# Design review: a nanobody against ribosomal protein bS20

The nanobody covered a largely helical surface of bS20, a protein of the small ribosomal subunit from Borreliaceae, where lysines and arginines lay among hydrophobic and small polar side chains. All structures and binding outcomes described here were computed, and none was measured.

Target sequence: MGNNPSALKRARQNLKRNLRNVSVKSELKTIEKRCMNLIREGKKEEALEFFKFVSKKLDTAARKRIIHRNKAARKKSNLSILLLR

Starting nanobody: EVQLVESGGGLVQPGGSLRLSCAASGFTFYHFSVIHWVRRAPGKGEELVARLIYYDGETYYADSVKGRFTISADISKNTAYLQMNSLRVEDTAVYYCARVVSNFYYPSDPSYNLHWGQGTLVTVSS

Backbone model:
Amino acid sequence: MGNNPSALKRARQNLKRNLRNVSVKSELKTIEKRCMNLIREGKKEEALEFFKFVSKKLDTAARKRIIHRNKAARKKSNLSILLLR
Amino acid sequence: EVQLVESGGGLVQPGGSLRLSCAASGFTFYHFSVIHWVRRAPGKGEELVARLIYYDGETYYADSVKGRFTISADISKNTAYLQMNSLRVEDTAVYYCARVVSNFYYPSDPSYNLHWGQGTLVTVSS
Repeated sequence: MGNNPSALKRARQNLKRNLRNVSVKSELKTIEKRCMNLIREGKKEEALEFFKFVSKKLDTAARKRIIHRNKAARKKSNLSILLLR
Repeated sequence: EVQLVESGGGLVQPGGSLRLSCAASGFTFYHFSVIHWVRRAPGKGEELVARLIYYDGETYYADSVKGRFTISADISKNTAYLQMNSLRVEDTAVYYCARVVSNFYYPSDPSYNLHWGQGTLVTVSS
């Protein structure tokens, strides 16, 4: 089977999409971890401001279908509960 | 304008080493940056070689390069690196640096677009 130029183009587009999605998911995991660390360090005011950033990123990722909307809602809820204590 | 410029490629003998650089302009790498190195060998598709999550240093390497390649970044120089050791003929490829520009650093780009450089050619040959 020889290479098909259209198949090569589709493979490249699929890789780009995959790298975009992995990048966003990895960033989300990291900024959630940072938010949790701010809470653990007792920096509640800083954590509240950072939570706004994390929430916007989660919402955007859900809107772009990188993560499911239920996953975004669950993560925001868990963080907000910890922050309100 | 967002740009990534790869450099450091060249001709090297099997067993040799090269260090690739990826200089960013129009945006800055930051603590939460996720950086990829991708390669395209002649006649083949693109392969993810390495990924770095800068904040906690988490890395990924393709099995074919594990133990030989090291990804790193220096935010103060706005540059990412790929150290390639014990090079083999099958490592011959054009190497690209890739990154998603996100709303955090680049509010005018809400699409989470993946940006690639033009690539740098690495040729491993006797």

Numbering is sequential along each chain and follows no antibody scheme. Residues belong to the binder unless identified as the target's.

In the starting model, V34, H36, V100, L114 and W116 met the target helix between K16 and S23, while CDR2 followed it from V22 to T30. In CDR3, F104 and Y112 reached a second helical stretch around target F53 and K57. Each round modified the best design so far, called the incumbent.

## Round 1: V34L/Y55R/V100A

V34L/Y55R/V100A scored far below the starting design, which remained the incumbent. V34 in CDR1 and V100 in CDR3 had both rested against target S23, with V100 also reaching target R20, and Y55 in CDR2 had covered target T30. The variant could not be placed reliably. Resizing both valines may have spoiled a close fit, although the added arginine could also have suited this basic surface poorly.

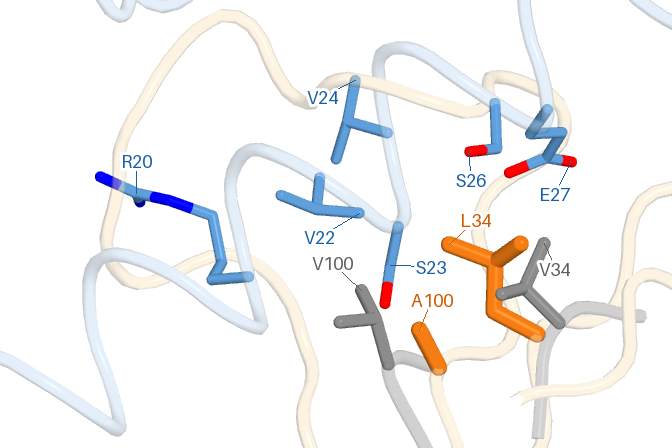
V100A and V34L overlaid on the earlier pose, with old side chains gray, new ones orange and target residues, including R20 and S23, blue. Dashes in these pictures mark polar contacts in a single prediction; the text counts only contacts that most of the models share.

## Round 2: V100S/F104L/S111I

Predicted affinity decreased sharply with V100S/F104L/S111I, and no dependable binding geometry emerged. Within CDR3, serine put a hydroxyl where V100 had met target R20 and S23, leucine removed the ring that had lain against target F53, and isoleucine enlarged a residue that had only grazed target K64. Lost nonpolar packing was a plausible cause.

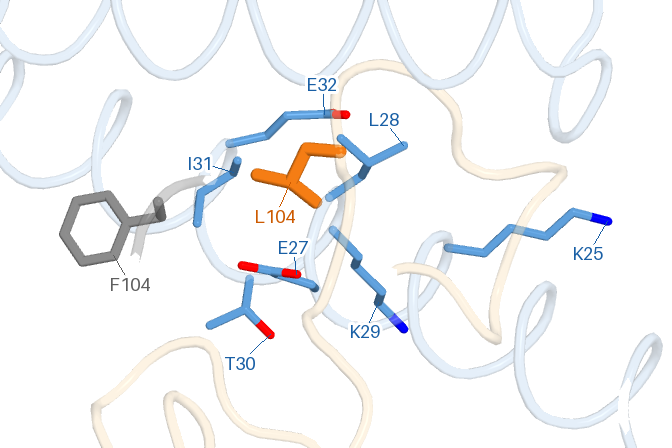
F104L superimposed on the earlier pose, with target residues including E27, T30 and I31.

## Round 3: T28S/E58D/F104L

T28S/E58D/F104L underperformed the incumbent in silico, and its position on the target was uncertain. The substitutions at T28 in CDR1 and E58 in CDR2 were conservative, and neither residue had held a consistent contact. Suspicion therefore fell on the loss of aromatic packing between F104 and target F53, though F104L was never tested alone.

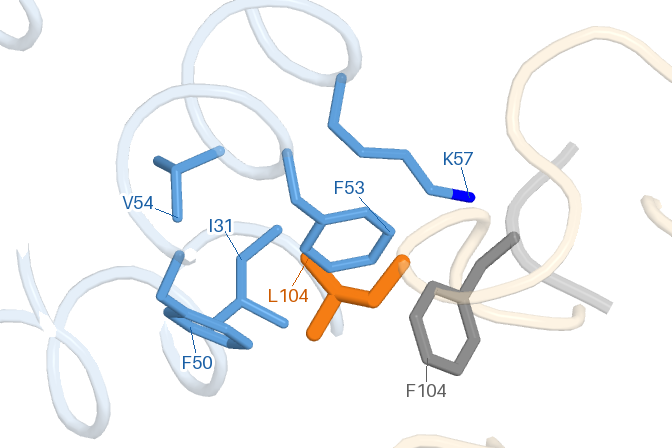
F104L overlaid on the earlier pose near target F50, F53 and K57.

## Round 4: Y30W/V100E

With Y30W/V100E, predicted affinity was much lower. Y30 in CDR1 had only brushed target E27, whereas V100 had sat directly against target R20 and S23. Glutamate might seem a natural partner for that arginine, but burying a carboxylate in a snug site could cost more than pairing repays. The modelled complex was too uncertain to confirm this.

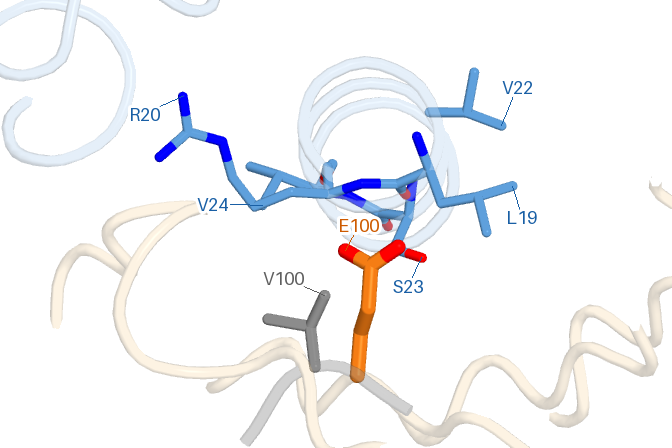
V100E set on the earlier pose beside target R20 and S23.

## Round 5: E58R/N103L

E58R/N103L scored below the incumbent and gave no trustworthy placement. E58 in CDR2 had lacked a stable partner, and N103 in CDR3 had only skimmed target K57. These contacts did not explain the decline.

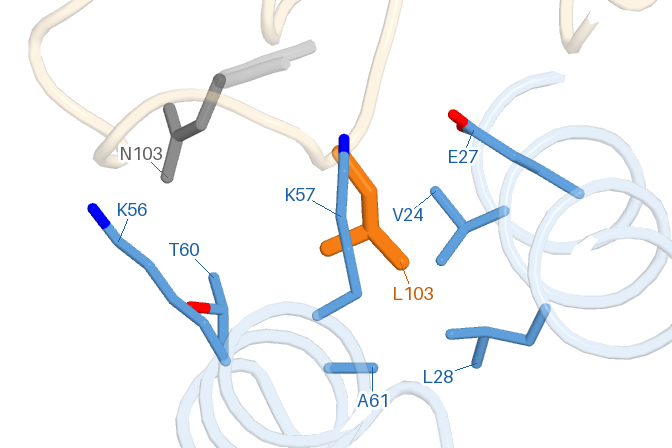
N103L overlaid on the earlier pose, with target E27, K56 and K57 among the residues shown.

## Round 6: S111R/Y112R

S111R/Y112R greatly decreased predicted affinity. S111 had been peripheral, near target K64, but its CDR3 neighbour Y112 had spanned target R20, V24, K57 and T60. An aromatic ring can lie along the aliphatic stems of basic residues, whereas arginines there would probably be repelled. The variant had no well-defined binding mode, and the starting design stayed in place.

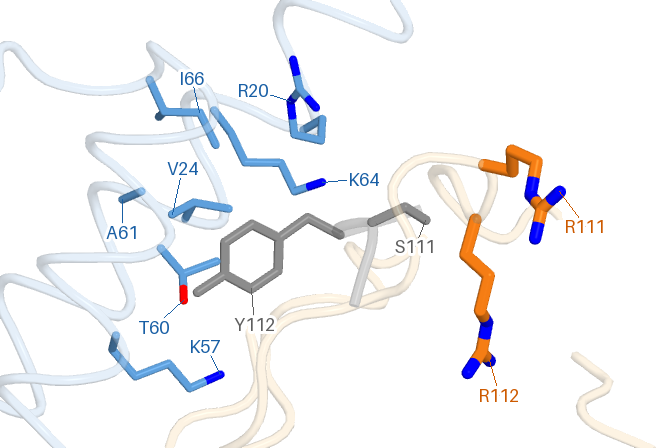
Y112R and S111R laid over the earlier pose among target R20, V24, K57, T60 and K64.

## Round 7: F29S/D56E/P110I

F29S/D56E/P110I outperformed the starting design in silico and became the incumbent. In CDR3, P110 had made only glancing contact with target T60 and K64, while I110 settled against target K56 and T60. In CDR2, the previously unengaged position 56 formed a salt bridge to target K33, presumably through glutamate's longer reach. Position 29 in CDR1 had no regular partner before or after. The gains apparently outweighed the loss of F32's packing against target T30 and I31, though their shares could not be separated.

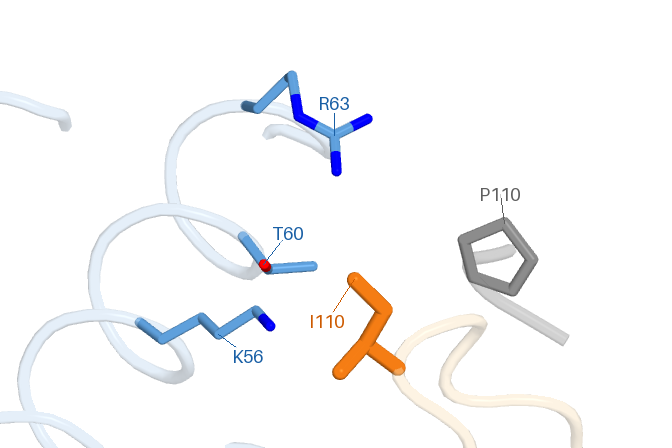
P110I with target K56, T60 and R63.

## Round 8: V34K/I53V/L114F

Predicted affinity was far lower for V34K/I53V/L114F than for the new incumbent, and no credible pose was found. Lysine brought length and charge to V34's site against target S23, while phenylalanine put a rigid ring where L114 had fitted among target K16, L19 and R20. Either could have disrupted the interface. I53 in CDR2, only lightly touching target S26, had less to lose.

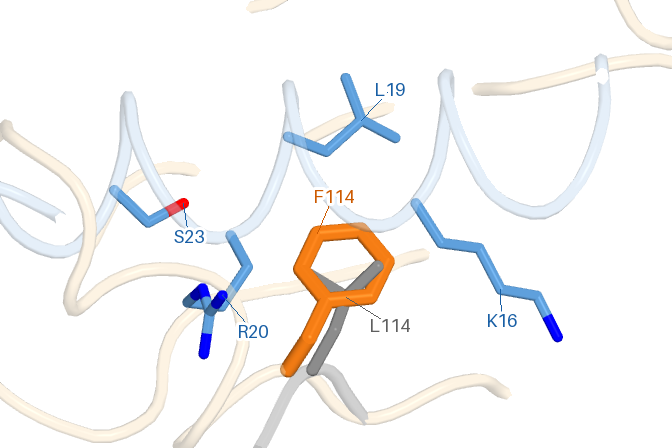
L114F superimposed on the earlier pose beside target K16, L19 and R20.

## Round 9: I53Y/Y106D

Predicted affinity increased with I53Y/Y106D, and both substitutions were carried forward. Where I53 had grazed target S26, the larger tyrosine lay against target V22. In CDR3, Y106 had made no lasting contact, and D106 only brushed target F53. Better coverage of the valine and extra negative charge near a basic target were both plausible contributors. The gain came despite the loss of the salt bridge from E56 to target K33.

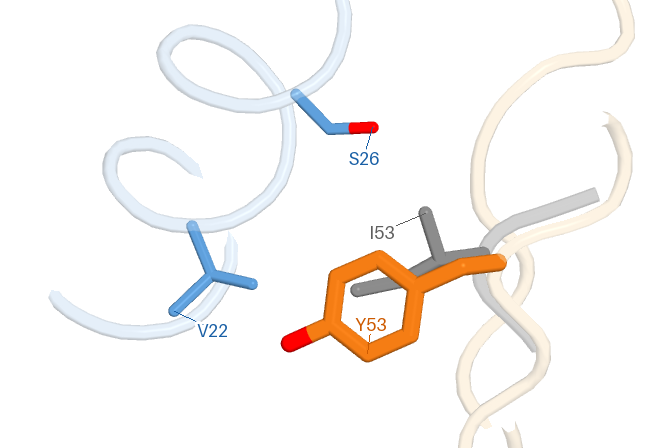
I53Y with target V22 and S26.

## Round 10: Y53I/N103D

Y53I/N103D scored far below the incumbent and left the binding orientation unresolved. The reversion removed the ring from target V22, while N103D charged a CDR3 residue at the fringe of target F53. Because earlier incumbents had tolerated I53, the aspartate or the combination may have accounted for some of the severity.

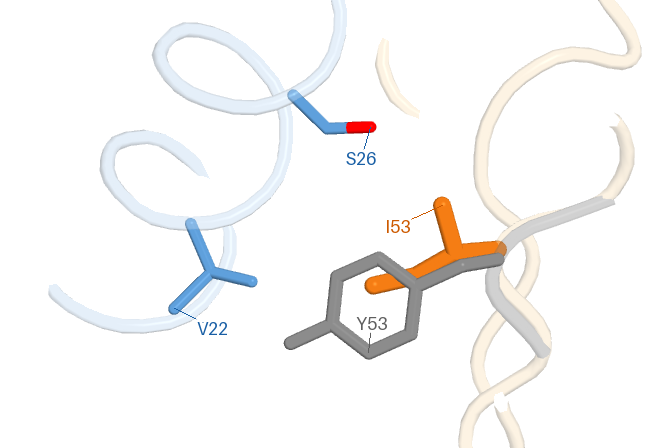
Y53I overlaid on the earlier pose next to target V22 and S26.

## Round 11: Y53I/Y55G/L114D

In silico, Y53I/Y55G/L114D underperformed by a wide margin. It removed the side chains that had covered target V22 and T30 from CDR2, and target K16, L19 and R20 from CDR3. Aspartate at 114 matched the nearby charges but probably could not replace leucine's hydrophobic surface. Without a reliable structure, the blame could not be divided.

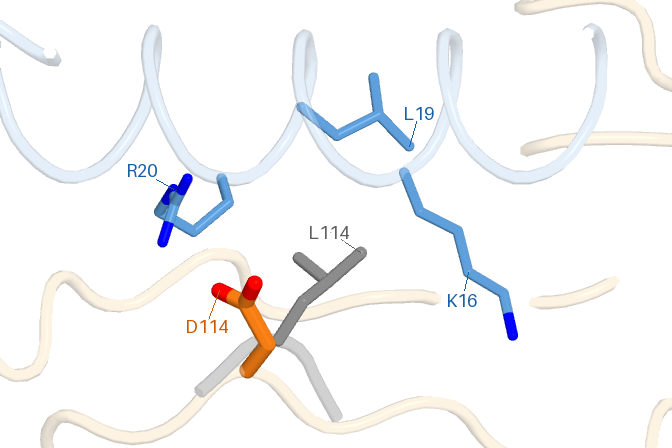
L114D set on the earlier pose beside target K16, L19 and R20.

## Round 12: R51H/D106F

R51H/D106F had much lower predicted affinity, and its docking was uncertain. R51 in CDR2 had leaned on target V22, which the shorter histidine may have failed to reach. D106 had been only marginally in contact with target F53, so any harm from phenylalanine might have come through charge or loop shape.

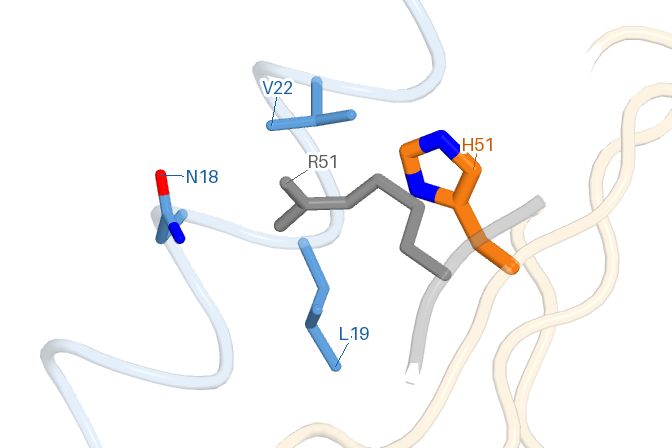
R51H with target N18, L19 and V22.

## Round 13: S111D/L114E

S111D/L114E produced a large decrease in predicted affinity. L114 had nestled among target K16, L19 and R20, but E114 merely skimmed the lysine. Position 111 exchanged a faint contact with target K57 for one with target K64.

Elsewhere, H36 lost its hydrogen bond to the backbone of target L19, and Y112 lost both its packing and its hydrogen bond at target K57. New hydrogen bonds from R51 to target N18 and from E56 to target S26 did not compensate. The pattern suggested that position 114 needed a nonpolar side chain despite its basic surroundings.

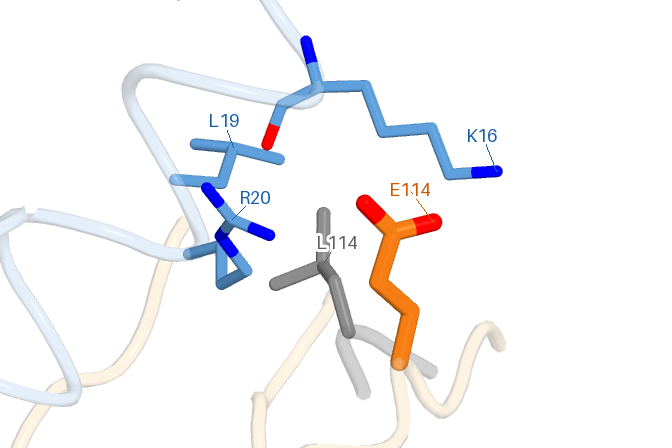
L114E with target K16, L19 and R20.

## Round 14: R51D/D106W/I110N

R51D/D106W/I110N scored far below the incumbent. D51 gave up R51's contact with target V22, N110 lost I110's hold on target K56 and T60, and W106 did not retain even the slight contact with target F53. The short polar replacements at 51 and 110 probably offered too little carbon surface for packing.

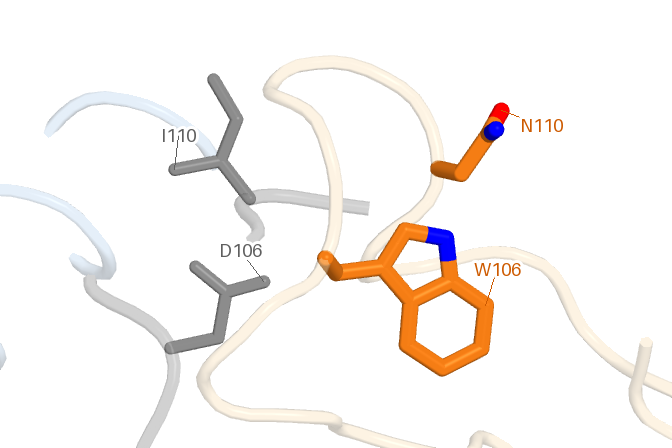
I110N and D106W, with the earlier binder overlaid on the new pose and no target residues drawn.

## Round 15: P107V/I110W

Predicted affinity was essentially unchanged by P107V/I110W, so the incumbent was kept. In CDR3, V107 rested against target F53, where proline had only grazed target F53 and K56. W110 kept contact with target T60 and shifted from target K56 to K57. This edge of the interface appeared to accept other hydrophobic shapes without rewarding extra bulk.

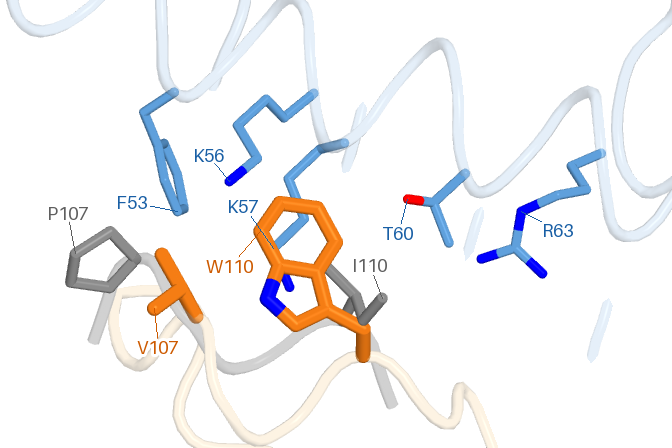
I110W and P107V with target F53, K56, K57 and T60.

## Round 16: Y55G/E58K

Y55G/E58K had higher predicted affinity and became the incumbent. Glycine surrendered most of Y55's contact with target T30, and K58, like the glutamate before it, found no consistent partner. The new contacts appeared in CDR1, where F32 now lay against target E27, T30 and I31. Removing the tyrosine may have given F32 room or let CDR2 relax, although an indirect contribution from E58K could not be excluded.

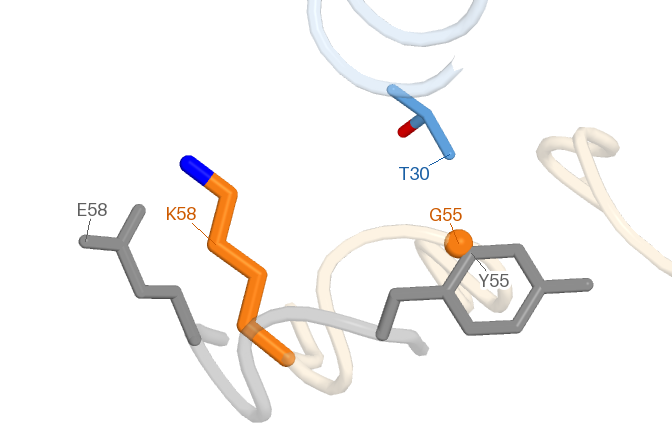
Y55G and E58K with target T30.

## Round 17: Y53I/G55L/D106Y

Y53I/G55L/D106Y greatly underperformed the incumbent in silico. I53 still met target S26 but no longer covered target V22, L55 pressed against target T30, and position 106 remained unengaged. Hydrogen bonds from E56 to target S26 and from the D109 backbone to target K57 disappeared. Refilling position 55 while reversing both round 9 substitutions may have shifted the loops.

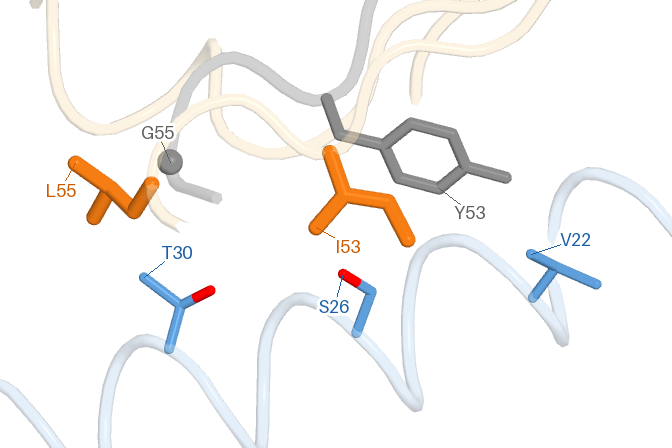
Y53I and G55L with target V22, S26 and T30.

## Round 18: G55F/A98I/Y112V

Predicted affinity decreased steeply with G55F/A98I/Y112V. Y112 had filled a site formed by target V24, K57, T60, A61, K64 and I66 and had hydrogen-bonded to the backbone of target K57, whereas valine reached only target R20. F55 scarcely met target T30, and I98 in CDR3 lost alanine's light contact with target L19. F32 came away from target E27, T30 and I31, consistent with crowding by a ring at 55. New packing between P107 and target K56 did not offset these losses.

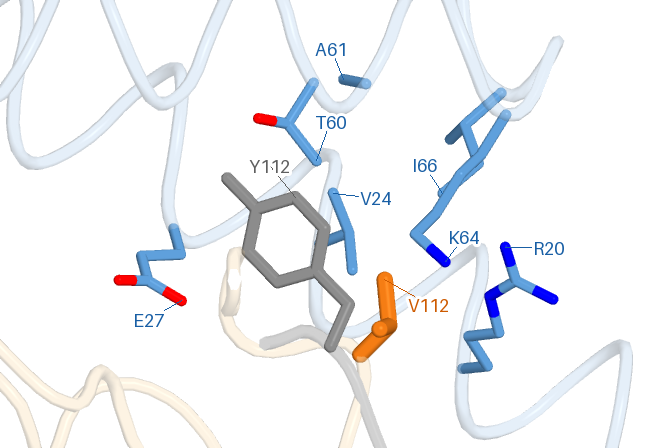
Y112V with target R20, V24, T60, A61, K64 and I66.

## The resulting design

The best design came from round 16 and carried F29S/I53Y/Y55G/D56E/E58K/Y106D/P110I. Its predicted affinity was far higher than that of the start, and its interface was modelled with moderate confidence.

Final sequence: EVQLVESGGGLVQPGGSLRLSCAASGFTSYHFSVIHWVRRAPGKGEELVARLYYGEGKTYYADSVKGRFTISADISKNTAYLQMNSLRVEDTAVYYCARVVSNFYDPSDISYNLHWGQGTLVTVSS

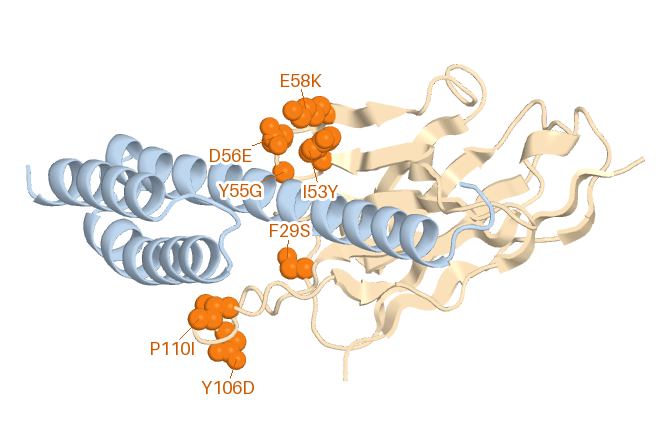
The whole final complex, with the target pale blue, the binder pale orange and side chains that differ from the start as orange spheres.

## What the predictions favored

The predictions favored hydrophobic and aromatic side chains against the target helices, even beside basic residues. Every round combined substitutions, so preferences at single positions remained inferences.

The core appeared to need tyrosine at 112 for broad packing and a hydrogen bond to the target backbone, leucine at 114 against target K16, L19 and R20, and compact valines at 34 and 100 over target S23. Around it, the better designs had R51 and Y53 on target V22 and a hydrophobic residue at 110 on target T60, where isoleucine sufficed. Glycine at 55 accompanied the return of F32 to the helix, and the ring of F104 finished against target F50.

Polar contacts complemented this packing. H36 hydrogen-bonded to target S23 and the backbone of target L19, and framework E46 paired with target R12, although neither was varied. E56 ended with a hydrogen bond to target S26 and a salt bridge to target K29. Aspartate seemed preferable to an aromatic residue at 106, for reasons the contacts did not reveal.

The predictions argued against shrinking Y112, shortening R51 or restoring bulk at 55. They also disfavored every variant that put a charge at 34, 100, 112 or 114, including acids that looked complementary to this basic target.